Minibinder design against a gammaproteobacterial helix-turn-helix regulator

The target is a helix-turn-helix transcriptional regulator from Gammaproteobacteria.

Target sequence: MSLNRGRRIRKAMGQRHINKHYALAAAMGVSESAVSRWCQGGPMTLANVITLCEYLDVSADWLLLGRGGMEQHRQPTPWPAELPFPDLCDRARAHLMRVLQDPASGY

Starting binder, the first parent: PPPGGWSEEELEGLRRELRRNLRRILRANGLPVRRERERLVVEKDVEFLSEVSPRSARRIVIVMTETLEEHVRERKAAA

The predicted pose of the binder on its target:
Amino acid sequence: MSLNRGRRIRKAMGQRHINKHYALAAAMGVSESAVSRWCQGGPMTLANVITLCEYLDVSADWLLLGRGGMEQHRQPTPWPAELPFPDLCDRARAHLMRVLQDPASGY
Amino acid sequence: PPPGGWSEEELEGLRRELRRNLRRILRANGLPVRRERERLVVEKDVEFLSEVSPRSARRIVIVMTETLEEHVRERKAAA
């Protein structure tokens, strides 16, 4: 059990505004209960640690050891300037609503 | 639109993740998986995500998952 790692996972989720364990779990392809157990310091496979750091966009050194900053892993990207993340979220929500409301693809 | 693109391996990985995500949410809400609708949703989502950086795309998938879940739950409650 690693209570400090669990605390850092919860901090990262808060910083990324992830309020729902099920959404992260679904994206990662794991059970919601697995995410909840990780947040309480439960054991994690190496593969799940790697994937979690990728989805939360956090440094593994920080997540596992508390060493350095949460975002110390970040590197300059060759992509041109993107819209701010909140704007990308708005576009993603609008996109998904269009797809889901279309009679051909909707539920 | 951003320069360069996703590799074919990255796109196939993205399709796999989105398909799994959609199926999981439908099953959790007692809805049938409809193959042609699933294909269209995943295809459209991949087109959208291919226009953002891979780093941003992973965070956006979480947002899209929340939106999908809310939509499915609202449709089920309205039925």

All structures and changes in binding described here are computed predictions, not laboratory measurements.

Trial 1 changes L to I at position 22, I to T at 62 and E to A at 70, and ranks worse than the parent. In binder helix 3, I62 rests against target I18, A23, L24 and Y55, whereas the smaller, polar threonine finds no lasting partner. The other two positions only graze the target, so lost hydrophobic packing at 62 is the likeliest cause.

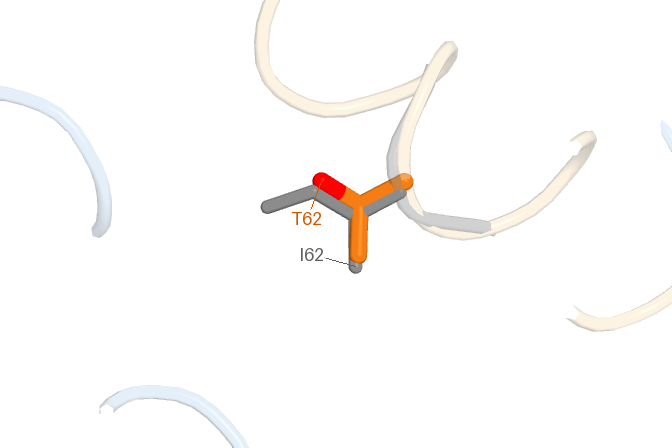
I to T at 62, old side chain gray and new orange, with no target residue (otherwise blue) near enough to draw. In every panel, a dashed line is a polar contact in that particular model; the description keeps to bonds found in a majority of the models.

Trial 2, P to L at position 3 and R to L at both 59 and 75, underperforms in silico. The binder's opening loop loses its contact with target P80, and position 75 trades a hydrogen bond to the backbone of target Y107 for packing. Leucine at 59 removes a positive charge near target R16 and R74, but any benefit appears outweighed.

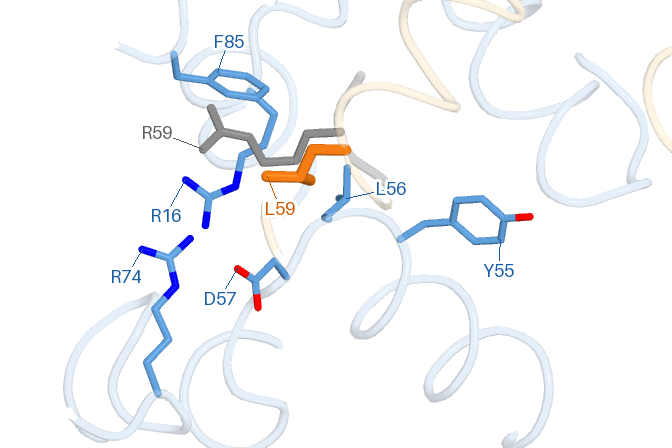
R to L at 59, with target R16, D57, R74 and F85.

Trial 3 combines R to E at position 37, R to Y at 58 and R to V at 59, and ranks far worse. In the parent, R37 hydrogen-bonds to the backbone of target P103 and G106, and R58 forms a salt bridge with target E54. The replacements are poorly suited to those roles, but the variant cannot be placed reliably, leaving the cause uncertain.

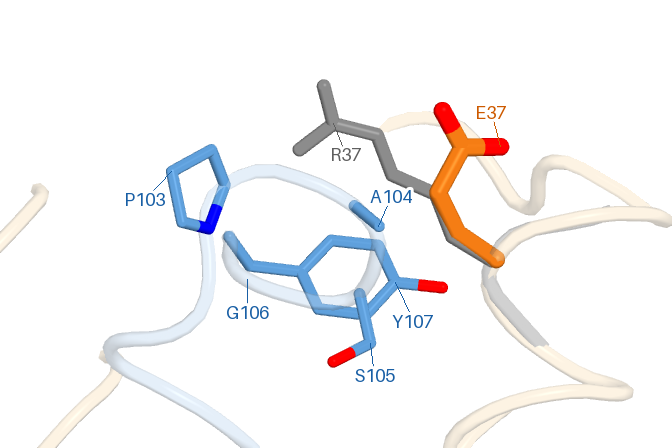
R to E at 37, overlaid on the parent's pose beside target P103 to Y107.

In trial 4, T to S at position 65 alone ranks worse. This helix 3 position loses its packing against target A23, as does neighbouring binder E66. Serine keeps the hydroxyl but lacks a methyl group, suggesting that even this small nonpolar contact matters.

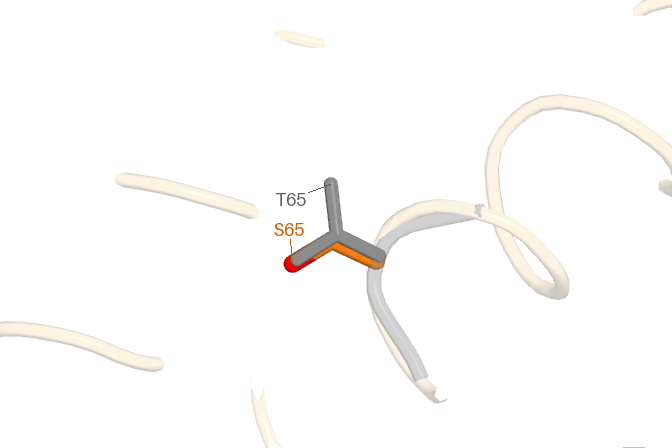
T to S at 65, with no target residue near enough to draw.

Trial 5 makes L to K at position 22, R to L at 58 and I to Q at 62, and underperforms by a wide margin. The binder shifts: positions 58 and 62 leave the surface around target Y55 and end up near target I50, and binder E17 loses its hydrogen bond to that tyrosine. Removing a salt bridge and a hydrophobic anchor together plausibly dislodges helix 3.

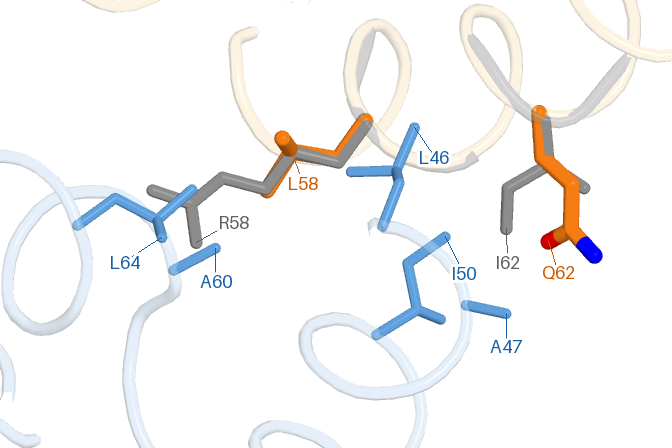
I to Q at 62 and R to L at 58, with target L46, I50 and A60.

With D to E at position 45, R to Q at 55 and R to L at 58, trial 6 ranks far worse. Binder D45's hydrogen bond to target H95 disappears, along with the arginines' salt bridges to target D57 and E54. The binder moves, bringing its L58 against target A60. These polar pairs may help set its position, though their separate effects are unresolved.

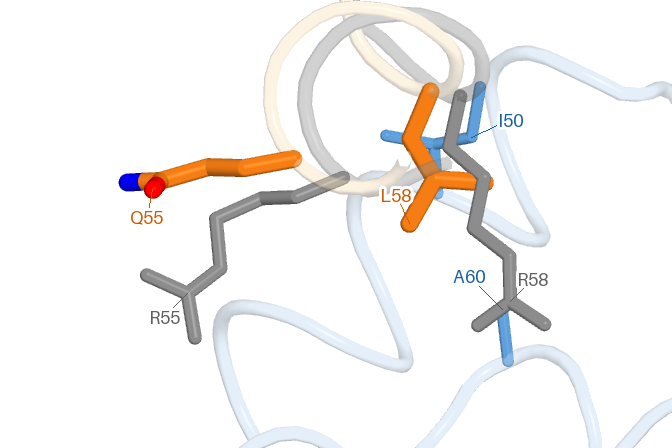
R to L at 58 and R to Q at 55, with target I50 and A60.

Trial 7 introduces R to Y at position 24, L to F at 26 and V to F at 52, and outperforms the parent in silico. In binder helix 1, Y24 lies against target A26, replacing a hydrogen bond to the backbone of target V30, while F26 keeps the contact with target Y107. In the loop before helix 3, F52 reaches target R91, where valine made only glancing contacts. The larger aromatic surfaces probably improve packing, but no single edit can be credited. This design becomes the parent.

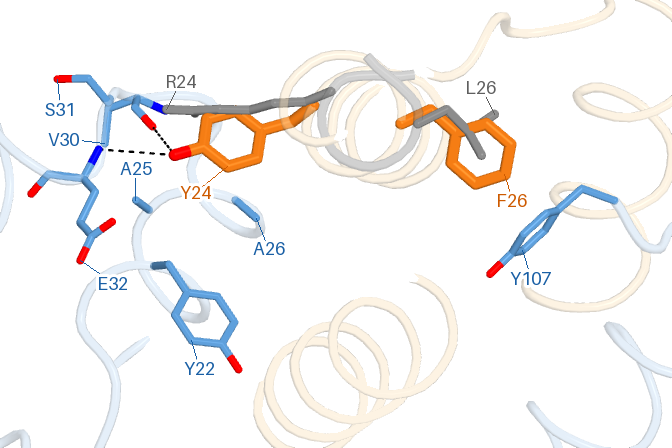
R to Y at 24 and L to F at 26, with target A26, V30 and Y107.

Trial 8, R to Y at position 20, M to Q at 64 and L to K at 68, ranks far worse. The parent's M64 and L68 cover A92, H95, L96 and L100 along a target helix, and its R20 hydrogen-bonds to the backbone of target A27. Polar side chains probably suit that largely nonpolar helix face poorly, although no dependable model of the complex emerges to confirm it.

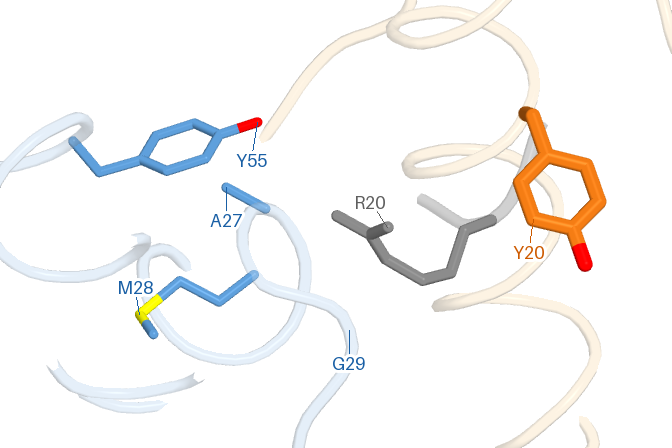
R to Y at 20, overlaid on the parent's pose near target A27, M28, G29 and Y55.

Trial 9 changes P to M at position 2, N to M at 21 and S to I at 53, and underperforms heavily. The parent's loop residues P2 and S53 both meet target W79, and its N21 meets target A26. The variant's placement is uncertain, so contacts cannot explain the drop; altered loop shape is one possibility.

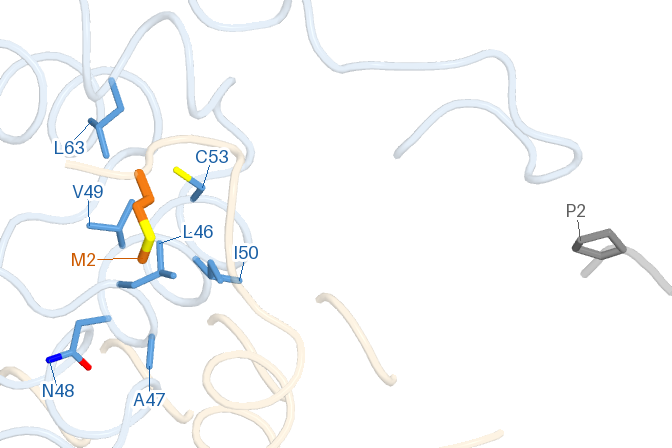
P to M at 2, overlaid on the parent's pose, with target L46 to I50, C53 and L63.

Trial 10 is a single edit, L to I at position 40, and ranks far worse. This helix 2 residue moves from target A104 to S105. Nearby binder residues gain contacts with target Y107, but farther away binder R55 loses a salt bridge to target E82 and binder I60 leaves target A92. Isoleucine branches closer to the backbone than leucine and may disturb how the helices sit.

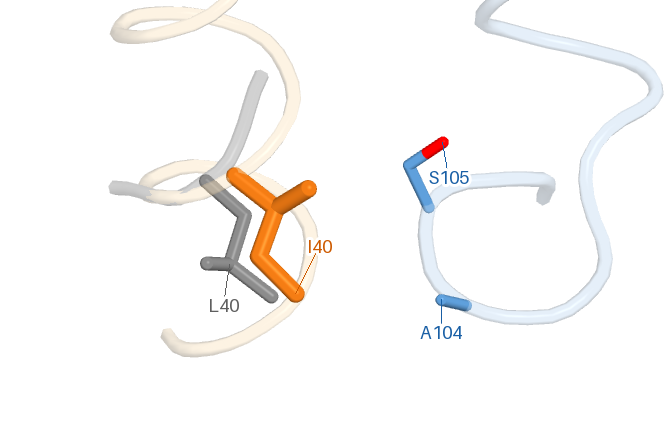
L to I at 40, with target A104 and S105.

In trial 11, G to R at position 5, E to R at 51 and R to I at 75 together rank far worse. Positions 5 and 51 only brush target W79 before and after. Isoleucine at 75 cannot keep the hydrogen bond to the backbone of target Y107, and binder P2 leaves target P78 and W79. Either loss, or the added positive charge, could contribute.

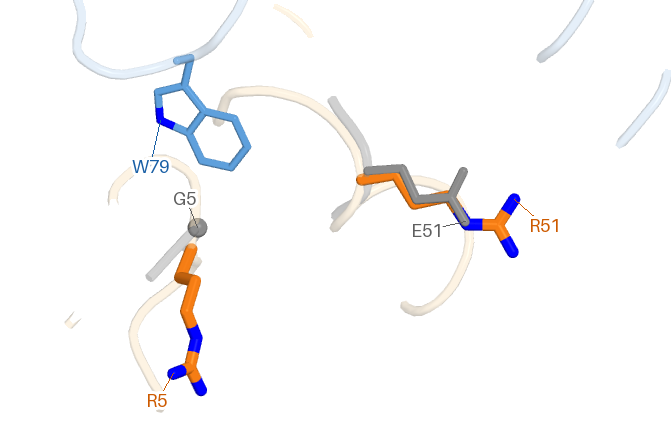
E to R at 51 and G to R at 5, with target W79.

Trial 12 makes D to Q at position 45, R to H at 55 and L to S at 68, and greatly underperforms in silico. In the parent, D45 hydrogen-bonds to target H95, R55 pairs with target D57 and E82, and L68 covers target L96 and L100. The new contacts cannot be modelled with confidence, but a mostly neutral histidine and a small serine seem poor substitutes for those salt bridges and that packing.

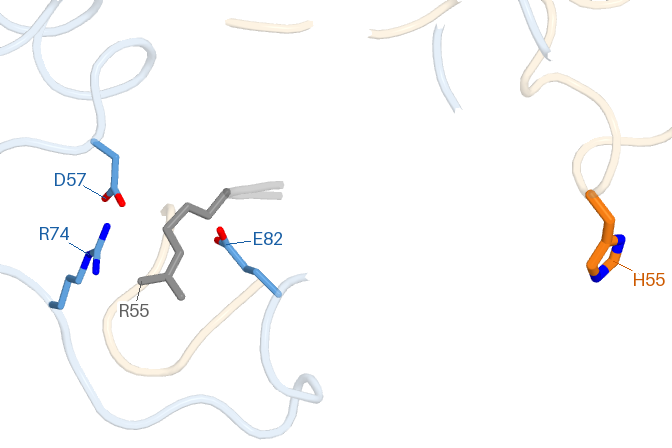
R to H at 55, overlaid on the parent's pose beside target D57, R74 and E82.

Trial 13, R to A at position 37, ranks about level with the parent, which is retained. A hydrogen bond to the backbone of target G106 gives way to packing against target Y107. Elsewhere, binder K44 loses a salt bridge to target D102 while binder S53 gains hydrogen bonds to target E82. The arginine appears dispensable here.

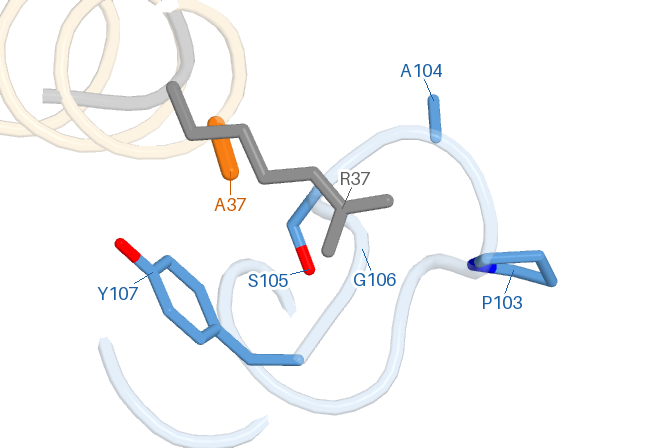
R to A at 37, with target P103 to Y107.

Trial 14 changes T to I at position 67 and ranks better. The threonine in helix 3 already meets target R93 and L96; isoleucine keeps both and adds target A92, which binder I60 leaves. Binder M64 also gains target L96. Exchanging a hydroxyl for more hydrocarbon likely suits this nonpolar patch. The edit is carried forward into the new parent.

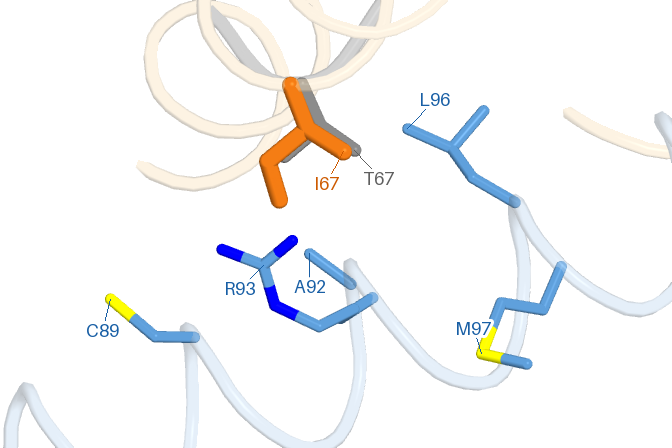
T to I at 67, with target C89, A92, R93, L96 and M97.

Trial 15 combines K to N at position 44, F to I at 48 and F to A at 52, and ranks far worse. The parent's K44 forms a salt bridge with target D102 and a hydrogen bond with target S105. Both phenylalanines lie against target R91, with F48 also covering target A92 and H95. Shorter side chains probably cannot span these contacts, though the variant has no trustworthy pose.

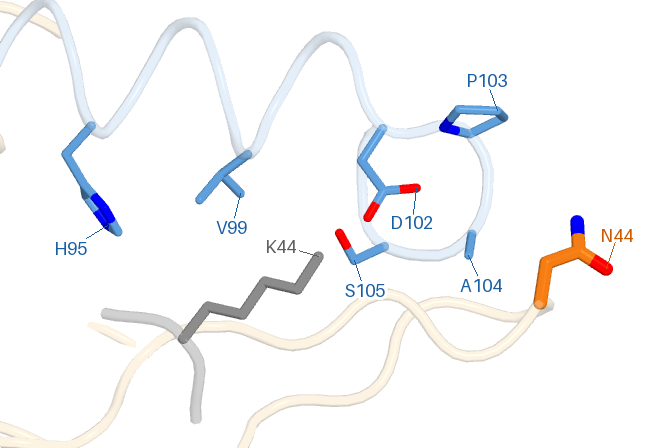
K to N at 44, overlaid on the parent's pose near target V99, D102 and S105.

With R to K at position 37, F to W at 48 and E to D at 69, trial 16 underperforms the parent. Position 37 moves from target Y107 to S105, and binder D69 adds a hydrogen bond to target Y22. Binder W48 keeps phenylalanine's partners, but F52 loses target R91 and M64 loses target A92 and H95, so the larger ring may crowd its neighbours.

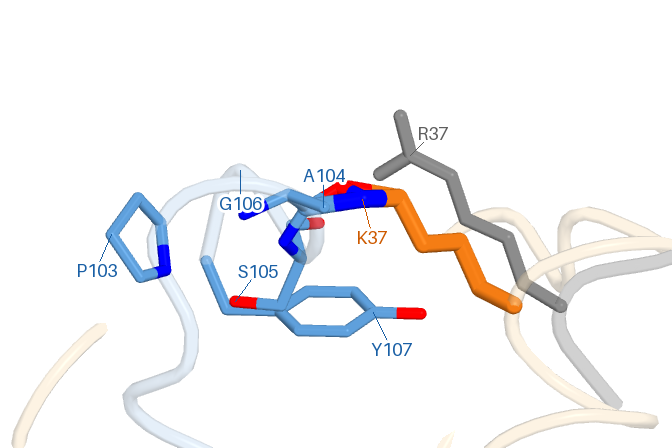
R to K at 37, with target P103 to Y107.

Trial 17, V to T at position 33, E to D at 51 and I to M at 62, ranks far worse. Position 33 hardly engages the target either way. The shorter aspartate loses the parent's salt bridge from E51 to target R91, and methionine at 62 keeps target I18 but loses A23 and Y55. Both losses suggest that reach and shape matter even when charge or hydrophobicity is preserved.

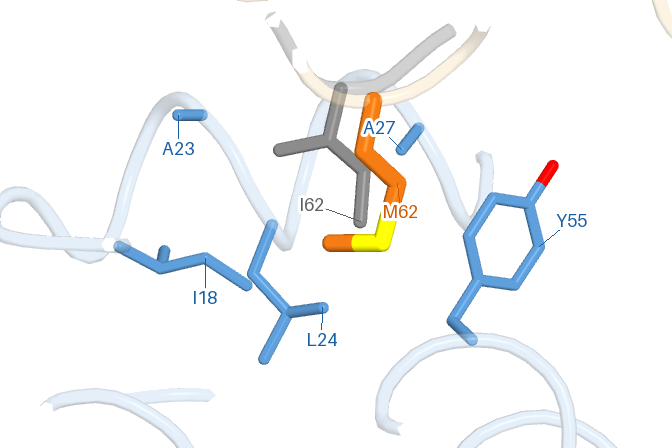
I to M at 62, with target I18, A23, L24, A27 and Y55.

The best design is that of trial 14, which ranks far better than the start. It carries R to Y at position 24, L to F at 26, V to F at 52 and T to I at 67.

Final sequence: PPPGGWSEEELEGLRRELRRNLRYIFRANGLPVRRERERLVVEKDVEFLSEFSPRSARRIVIVMTEILEEHVRERKAAA

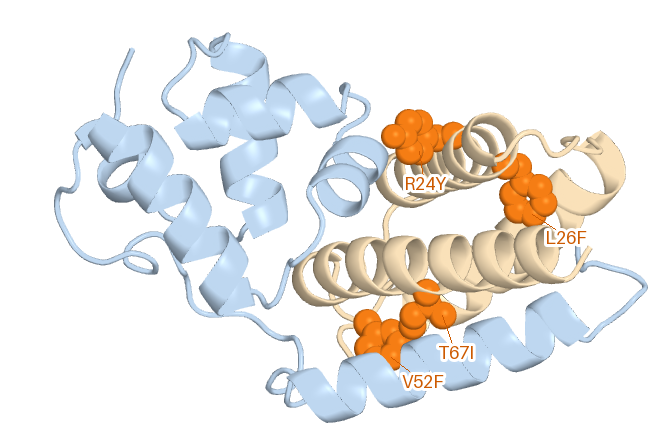
The final complex, target pale blue and binder pale orange, with side chains that differ from the start as orange spheres.

The predictions favor a binder whose helix 3 fits two largely nonpolar target patches: I62 and T65 at the surface formed by target I18, A23 and Y55, and M64, I67 and L68 along target A92, L96 and L100. Single edits support isoleucine over threonine at 67, threonine over serine at 65 and, in helix 2, leucine over isoleucine at 40. Aromatics at binder positions 24, 26 and 52 are favored as a group, and the best design keeps F48 against target R91, A92 and H95.

Around this packing, the favored design pairs binder K44 with target D102, D45 with target H95, E51 with target R91, R55 with target D57 and E82, and R75 with the backbone of target Y107, and keeps R58 beside target E54 and Y55. The evidence for these comes only from combined edits, while position 37 tolerates alanine on its own. The predictions disfavor designs that put polar residues at 62, 64 or 68 or that shorten or neutralize the salt-bridging side chains, and they show that a conservative swap can still be costly.